Student: The target is a bacterial DUF47 domain-containing protein.

Target sequence: MADKNPGWFSKVFEPQTDFYKILIDQATMTLHGLEALECWINDGADERCQTVRDFESKADEIKLDLQKRLVDSFVTPFDREDIYDLSTRLDEIINSAKGTAREIEAFTMNPEDAYMTEMARTLVEGARCLVNSFTTLREKNFSEAEVQASLARKSENRLSKVYRQAMRELFSINDLKKIMRTVEVYRSFVVAAEHIDRVGAKLQHVIVKIS

Starting nanobody, numbered sequentially along the chain: QVQLVESGGALVQPGGSLRLSCAASGFTFSSYSMRWYRQAPGKEREWVAAIYSLGHIPTYEDSVKGRFTISRDDARNTVYLQMNSLKPEDTAVYYCAARSRPVGESRLGGVRTEHWGQGTQVTVSS

A model of the two together, with the target as the first chain:
């Protein structure tokens, strides 16, 4: 094993890993996946939603890169477990969007339902707030980062209200198969919103620890 | 009056490139997703690509991914399909289509408006 004096070690420095930037990039791919889902639902979804799968794949690559850099980095901007947890919870959101698309495809549904459109838009709004929270956290604007995390969490409440309204109207129709299929899709939107809420809650926790 | 007019179809050798255009009028172009379909002789029409109004997100059928690029210019009410590395199996009439968001009567389901062009012939032959 060759021991070398530190003084002649190469001073060629790669840029330090900016874990905030990686989290922002992952959150941005997550947002784009939800936007793709919203667009696909708006278009009447007569093909596979490949764009959601493409963004999920990109987000997964970013997550894997982050995990490697966490192992290789001695210094991190805040607890490495929190960095890992944020990345893992972001992954749950995009995986849920992919799951929603798969459910719509599997049931051969026509997603021309205004409630599905409204729920998809609400997810996009929540994910955008998450991107904003990570961005302002990197800027050390802890007050704004907390406001954005709180807004992301409130989007779950808004989606739940849409879900309850949708369910009330759904039970007025005479087609049990349509009711059962539609409930499954509505539930998948609720699950995605819960994942957004969990990332927001973790962000609030991190902000308290480091502000 | 709604119109979609495709242009740019031609005879081209394998490996060649073409750019299709579709000029739109008579509706609010920026609020519609724009789509390309194709139909080869004796085959069913198939979807090729779409570009959504929200976010201008492009999406592609597997066999054209990496070779074709869809884009839109909302200021000129035009959608484009850049086709590279063309193959004989790309020979078809290419149709431009526009699809609205659901408009409508019932919150549990709306009606989408679709508009179609007349098509432009693309032939890839030695």

Tutor: Every structure and effect on binding here is computed rather than measured.

Student: The binder's Y52, in CDR2, rests against target C39, W40 and D43. What does Y52->H do?

Tutor: Predicted affinity falls, so the starting sequence remains the working design. The mutant has no reliable pose, but histidine's smaller, more polar ring may cover this helical patch less well.

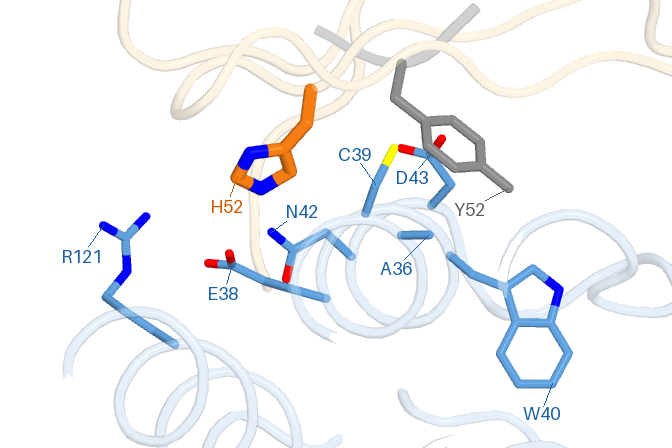
Y52->H near target C39, W40 and D43, with the old side chain gray, the new one orange and target residues blue. Each close-up shows one of several predicted models, with close polar atoms joined by dashes; some don't hold up in repeat predictions, and the text doesn't count them.

Student: Binder I57 touches target E35, A36 and T51, while R112 in CDR3 hydrogen-bonds to the backbone of target I41 and N42. What about I57->L/R112->N?

Tutor: The pair is predicted to be harmful. Its contacts are uncertain. Leucine branches differently and asparagine has less reach than arginine, so either edit could be responsible.

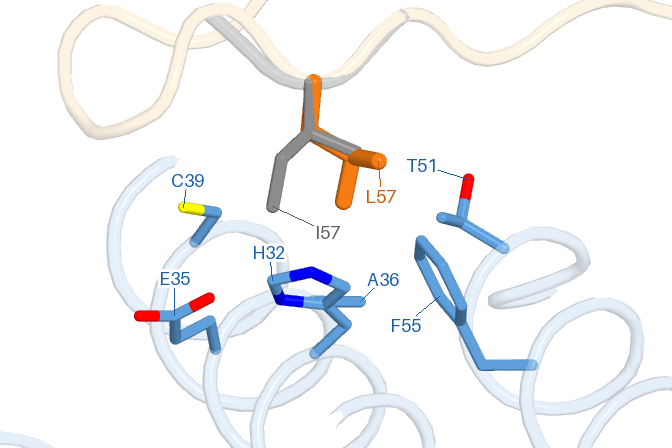
I57->L, overlaid on the earlier pose, near target E35, A36 and T51.

Student: Binder S33 and R99 both hydrogen-bond to target D43, and R99 forms a salt bridge with target D46. How does S33->R/R99->L fare?

Tutor: It is predicted to bind more weakly. The geometry is unresolved, but leucine cannot form that salt bridge, and a new arginine in CDR1 may be poorly placed to compensate.

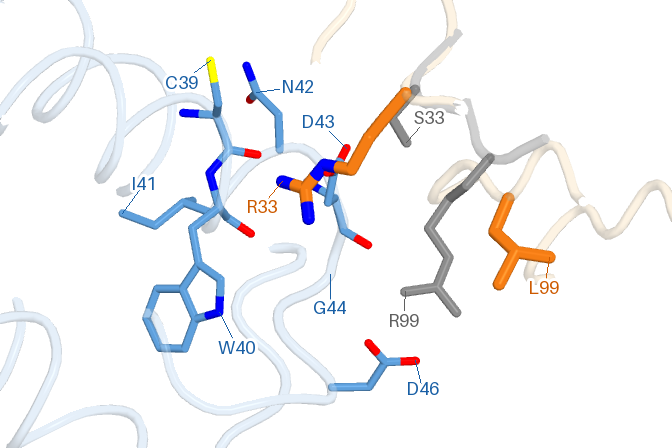
S33->R/R99->L, overlaid on the earlier pose, near target D43 and D46.

Student: Y52->W/R107->I changes the tyrosine along with a CDR3 arginine that lies against target Y115 and bonds, backbone to backbone, with target A114. What happens?

Tutor: This is a predicted loss, with no dependable structure. Tryptophan might crowd the helix, or isoleucine's branching might disturb the backbone pairing.

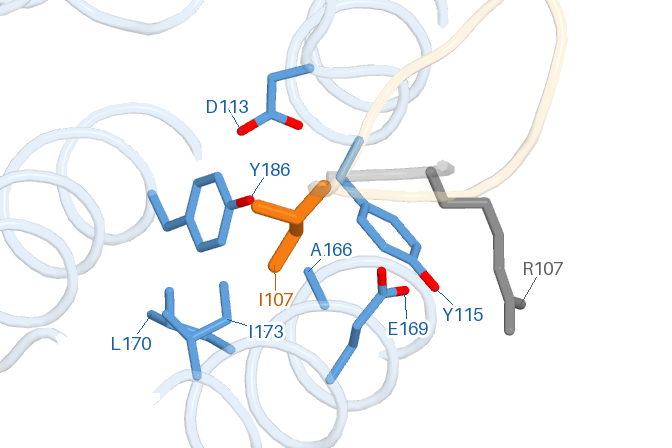
R107->I near target Y115, E169 and L170.

Student: And phenylalanine at both of those positions, Y52->F/R107->F?

Tutor: That is predicted to destabilize the complex. Where the rings settle is unclear. The binder gives up a hydroxyl and a positive charge, either of which could matter on this acidic surface.

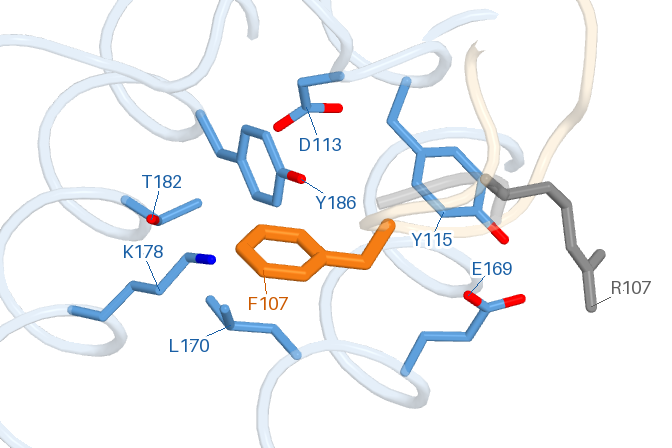
R107->F near target D113, Y115 and E169.

Student: Binder R101 and R112 both contact target N42. What comes of R101->Q/R112->L?

Tutor: Predicted affinity drops. No clear pose emerges, though CDR3 loses positive charge, and leucine's side chain cannot replace R112's hydrogen bonds to the target backbone.

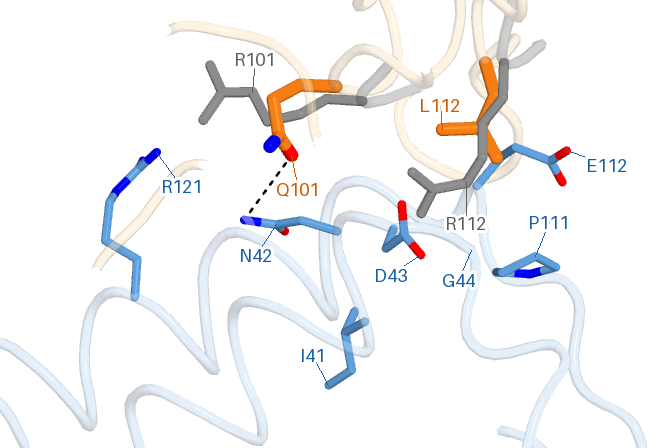
R101->Q/R112->L near target I41, N42 and D43.

Student: R99->H/P102->K replaces the arginine paired with target D46 and a CDR3 proline touching target E112. What is the result?

Tutor: Weaker binding is predicted, without a trustworthy pose. Histidine, short and mostly neutral, probably substitutes poorly in the salt bridge, and removing proline could also loosen the loop.

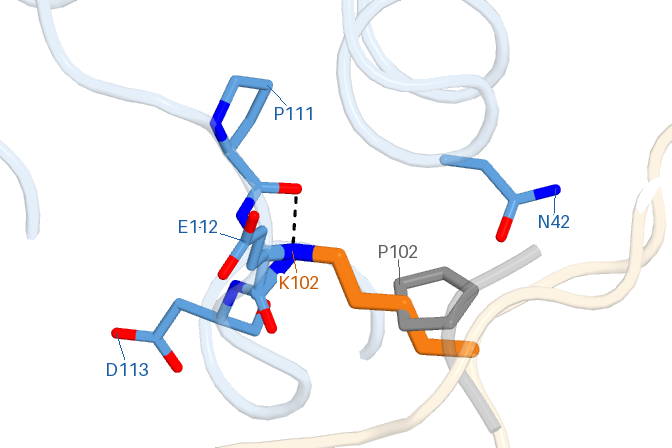
P102->K near target N42 and E112.

Student: Binder L108 sits against target Y115, E169 and L170. What if it changes along with the CDR2 tyrosine, in Y52->F/L108->F?

Tutor: The combination is predicted to be harmful. The new contacts are unknown, so a poorly fitting ring at 108 and the missing hydroxyl at 52 are both plausible causes.

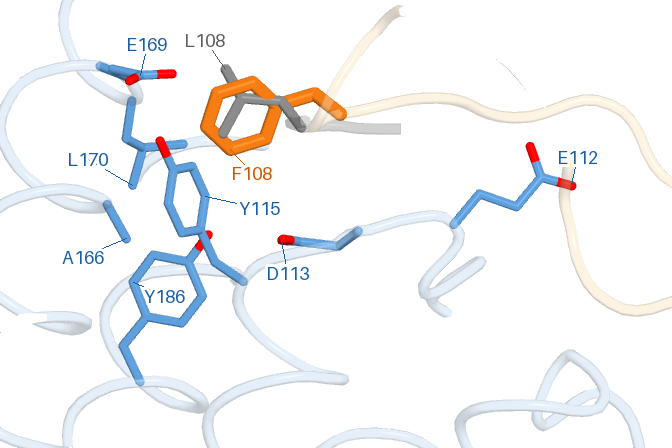
L108->F near target Y115, E169 and L170.

Student: What about R112->N alone, at the arginine that bonds to target I41 and N42?

Tutor: It gives a predicted loss by itself. The pose is uncertain, but asparagine may lack the reach or charge needed there. This edit could explain the earlier result with I57->L, whose own effect stays unknown.

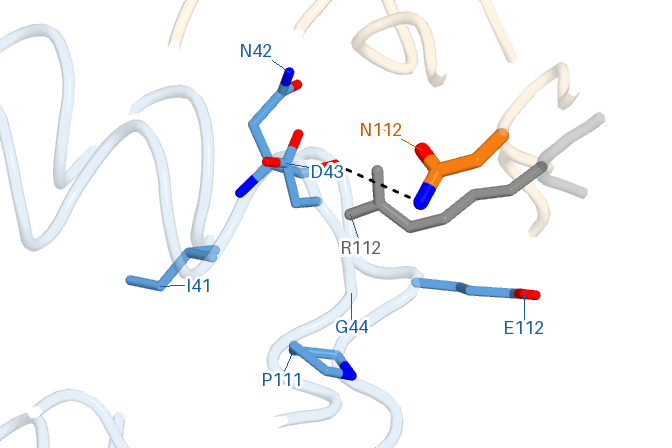
R112->N near target I41, N42 and D43.

Student: Y52->F/R101->Y alters the ring on target C39 and W40 and the arginine beside target N42. How does it compare?

Tutor: Predicted affinity falls, and the placement is unresolved. Every mutant so far lacking Y52 does worse, which suggests tyrosine suits that spot, although Y52->F never appears alone.

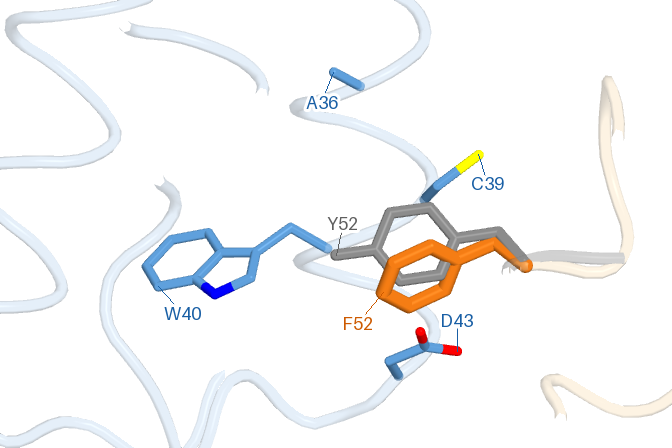
Y52->F, overlaid on the earlier pose, near target C39, W40 and D43.

Student: Binder L108 contacts target Y115, E169 and L170, and binder G110 shares a backbone hydrogen bond with target E112. What does L108->M/G110->L do?

Tutor: It is predicted to bind more tightly and becomes the working design. M108 keeps the same partners. L110 retains the backbone bond and adds packing against target E112 and A114, while binder P102 loses touch with E112. Giving position 110 a side chain probably buries more of this target surface, but neither edit is tested separately.

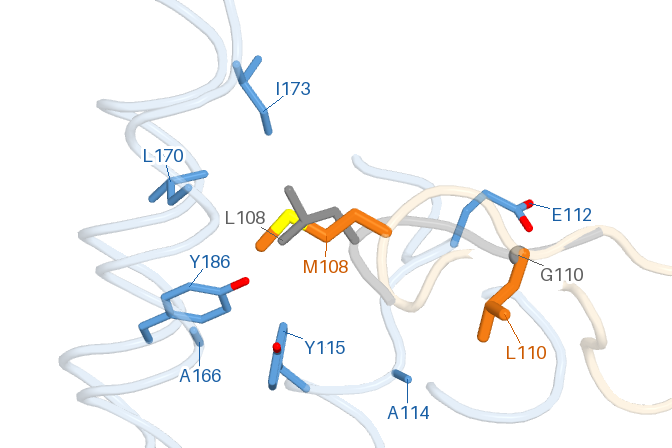
L108->M/G110->L near target E112, A114, Y115 and L170.

Student: G109->Y/L110->H replaces that new leucine and a glycine that only grazes target E112. What follows?

Tutor: The mutant is predicted to destabilize the complex relative to the working design. Its contacts cannot be assigned. Histidine may pack less well than leucine, or tyrosine may be too bulky for the loop.

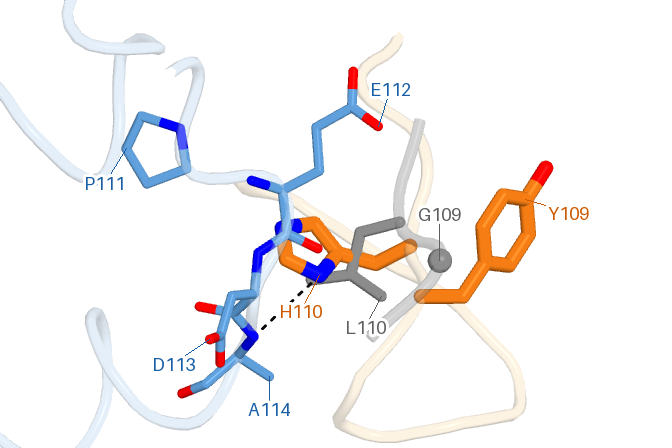
G109->Y/L110->H near target E112, D113 and A114.

Student: How about Y52->R/L110->F, changing the tyrosine on target C39 and W40 and the leucine on target E112 and A114?

Tutor: Predicted affinity falls sharply. There is no reliable pose to inspect, but arginine removes the aromatic face at 52, and phenylalanine may not fit where leucine does.

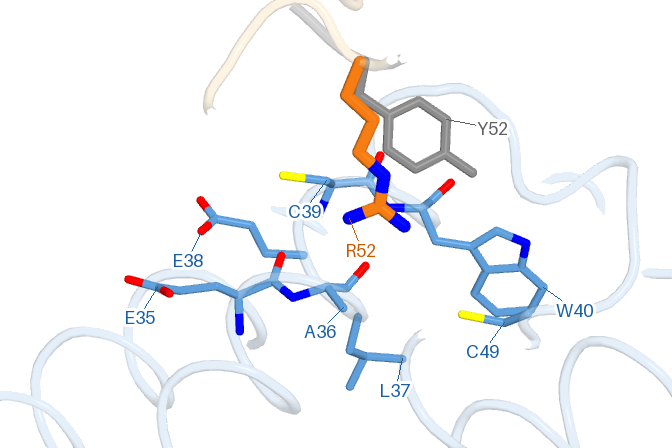
Y52->R, overlaid on the earlier pose, near target A36, C39 and W40.

Student: Binder S33 bonds to target D43, and binder R112 now bonds to the backbone of target I41, N42 and P111. What about S33->A/R112->K?

Tutor: That is a large predicted loss, with the geometry left uncertain. Alanine lacks serine's hydroxyl, and lysine keeps the charge without arginine's broad hydrogen-bonding group. Preserving charge is apparently not enough, though the two effects cannot be separated.

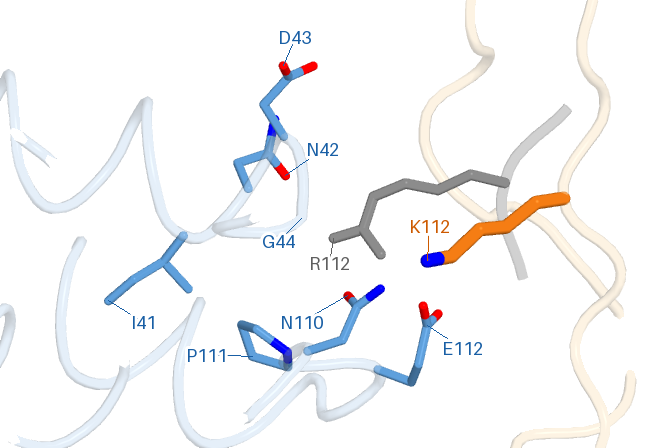
R112->K, overlaid on the earlier pose, near target I41, N42 and P111.

Student: In the working design, P102 leans on target N42. What does P102->E do?

Tutor: Predicted affinity rises greatly, and the edit joins the working design. E102 itself makes no lasting target contact. Its neighbor R101 gains hydrogen bonds to the backbone of target I41 and N42 and packs against D43. Binder R112 loses its bonds to those same backbones, and binder L54 leaves target C39. Replacing proline may let CDR3 rearrange, but this exchange of contacts does not explain so large a gain.

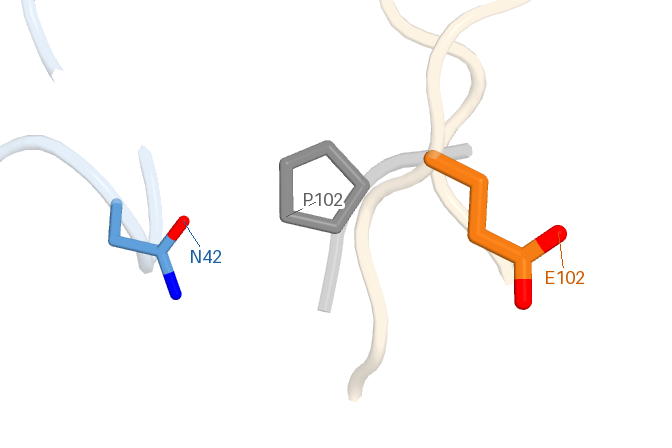
P102->E near target N42.

Student: Binder R101 now bonds to the backbone of target I41, N42 and P111, while binder G109 just brushes target E112. How does R101->T/G109->Q fare?

Tutor: It is predicted to be helpful, and both edits are kept. T101 touches target N42 and bonds to its backbone, while Q109 still hardly meets E112. Binder R112 regains its bond to N42, L54 returns to target C39, and Y52 gains a hydrogen bond to target E47. In exchange, the salt bridges from R99 to target D43 and from R112 to target D46 disappear, as does R107's packing against target A114. A compact residue at 101 may give R112 room, though Q109 could also contribute.

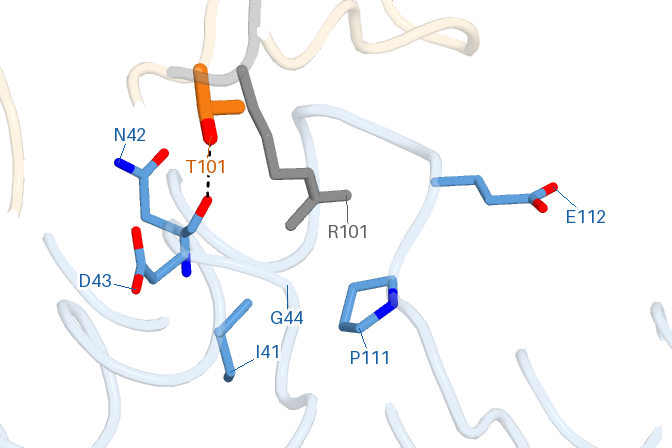
R101->T near target I41, N42 and D43.

Student: Which design comes out best overall?

Tutor: The one carrying R101->T/P102->E/L108->M/G109->Q/G110->L, which is predicted to bind far more tightly than the start and has a confidently modelled interface.

Final sequence: QVQLVESGGALVQPGGSLRLSCAASGFTFSSYSMRWYRQAPGKEREWVAAIYSLGHIPTYEDSVKGRFTISRDDARNTVYLQMNSLKPEDTAVYYCAARSTEVGESRMQLVRTEHWGQGTQVTVSS

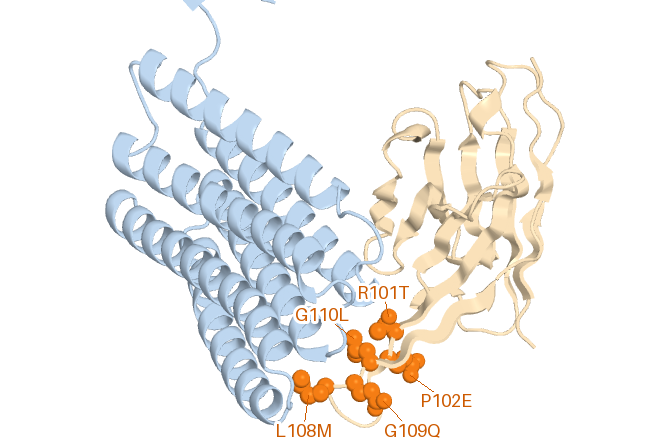
The final complex, with the target pale blue, the binder pale orange and side chains that differ from the start as orange spheres.

Student: So what does this target want from a binder?

Tutor: The predictions favor hydrogen-bond donors and positive charges facing its acidic residues: binder S33, R35 and R99 around target D43, D46 and E47, K65 at target D54, and R107 at target E118. They also favor tyrosine at 52 against target C39 and W40, and arginine at 112 reaching the target backbone.

In CDR3, they favor nonaromatic hydrophobic side chains, with M108 on target Y115 and L170 and L110 on target E112 and A114. Glutamate is preferred to proline at 102, probably through an indirect effect, and threonine suits 101 in that setting, alongside Q109.

They argue against histidine at 52 and asparagine at 112. Less firmly, because the evidence comes from paired edits, they discourage other replacements at those positions, giving up S33 or R99, and putting aromatic rings at 107 through 110.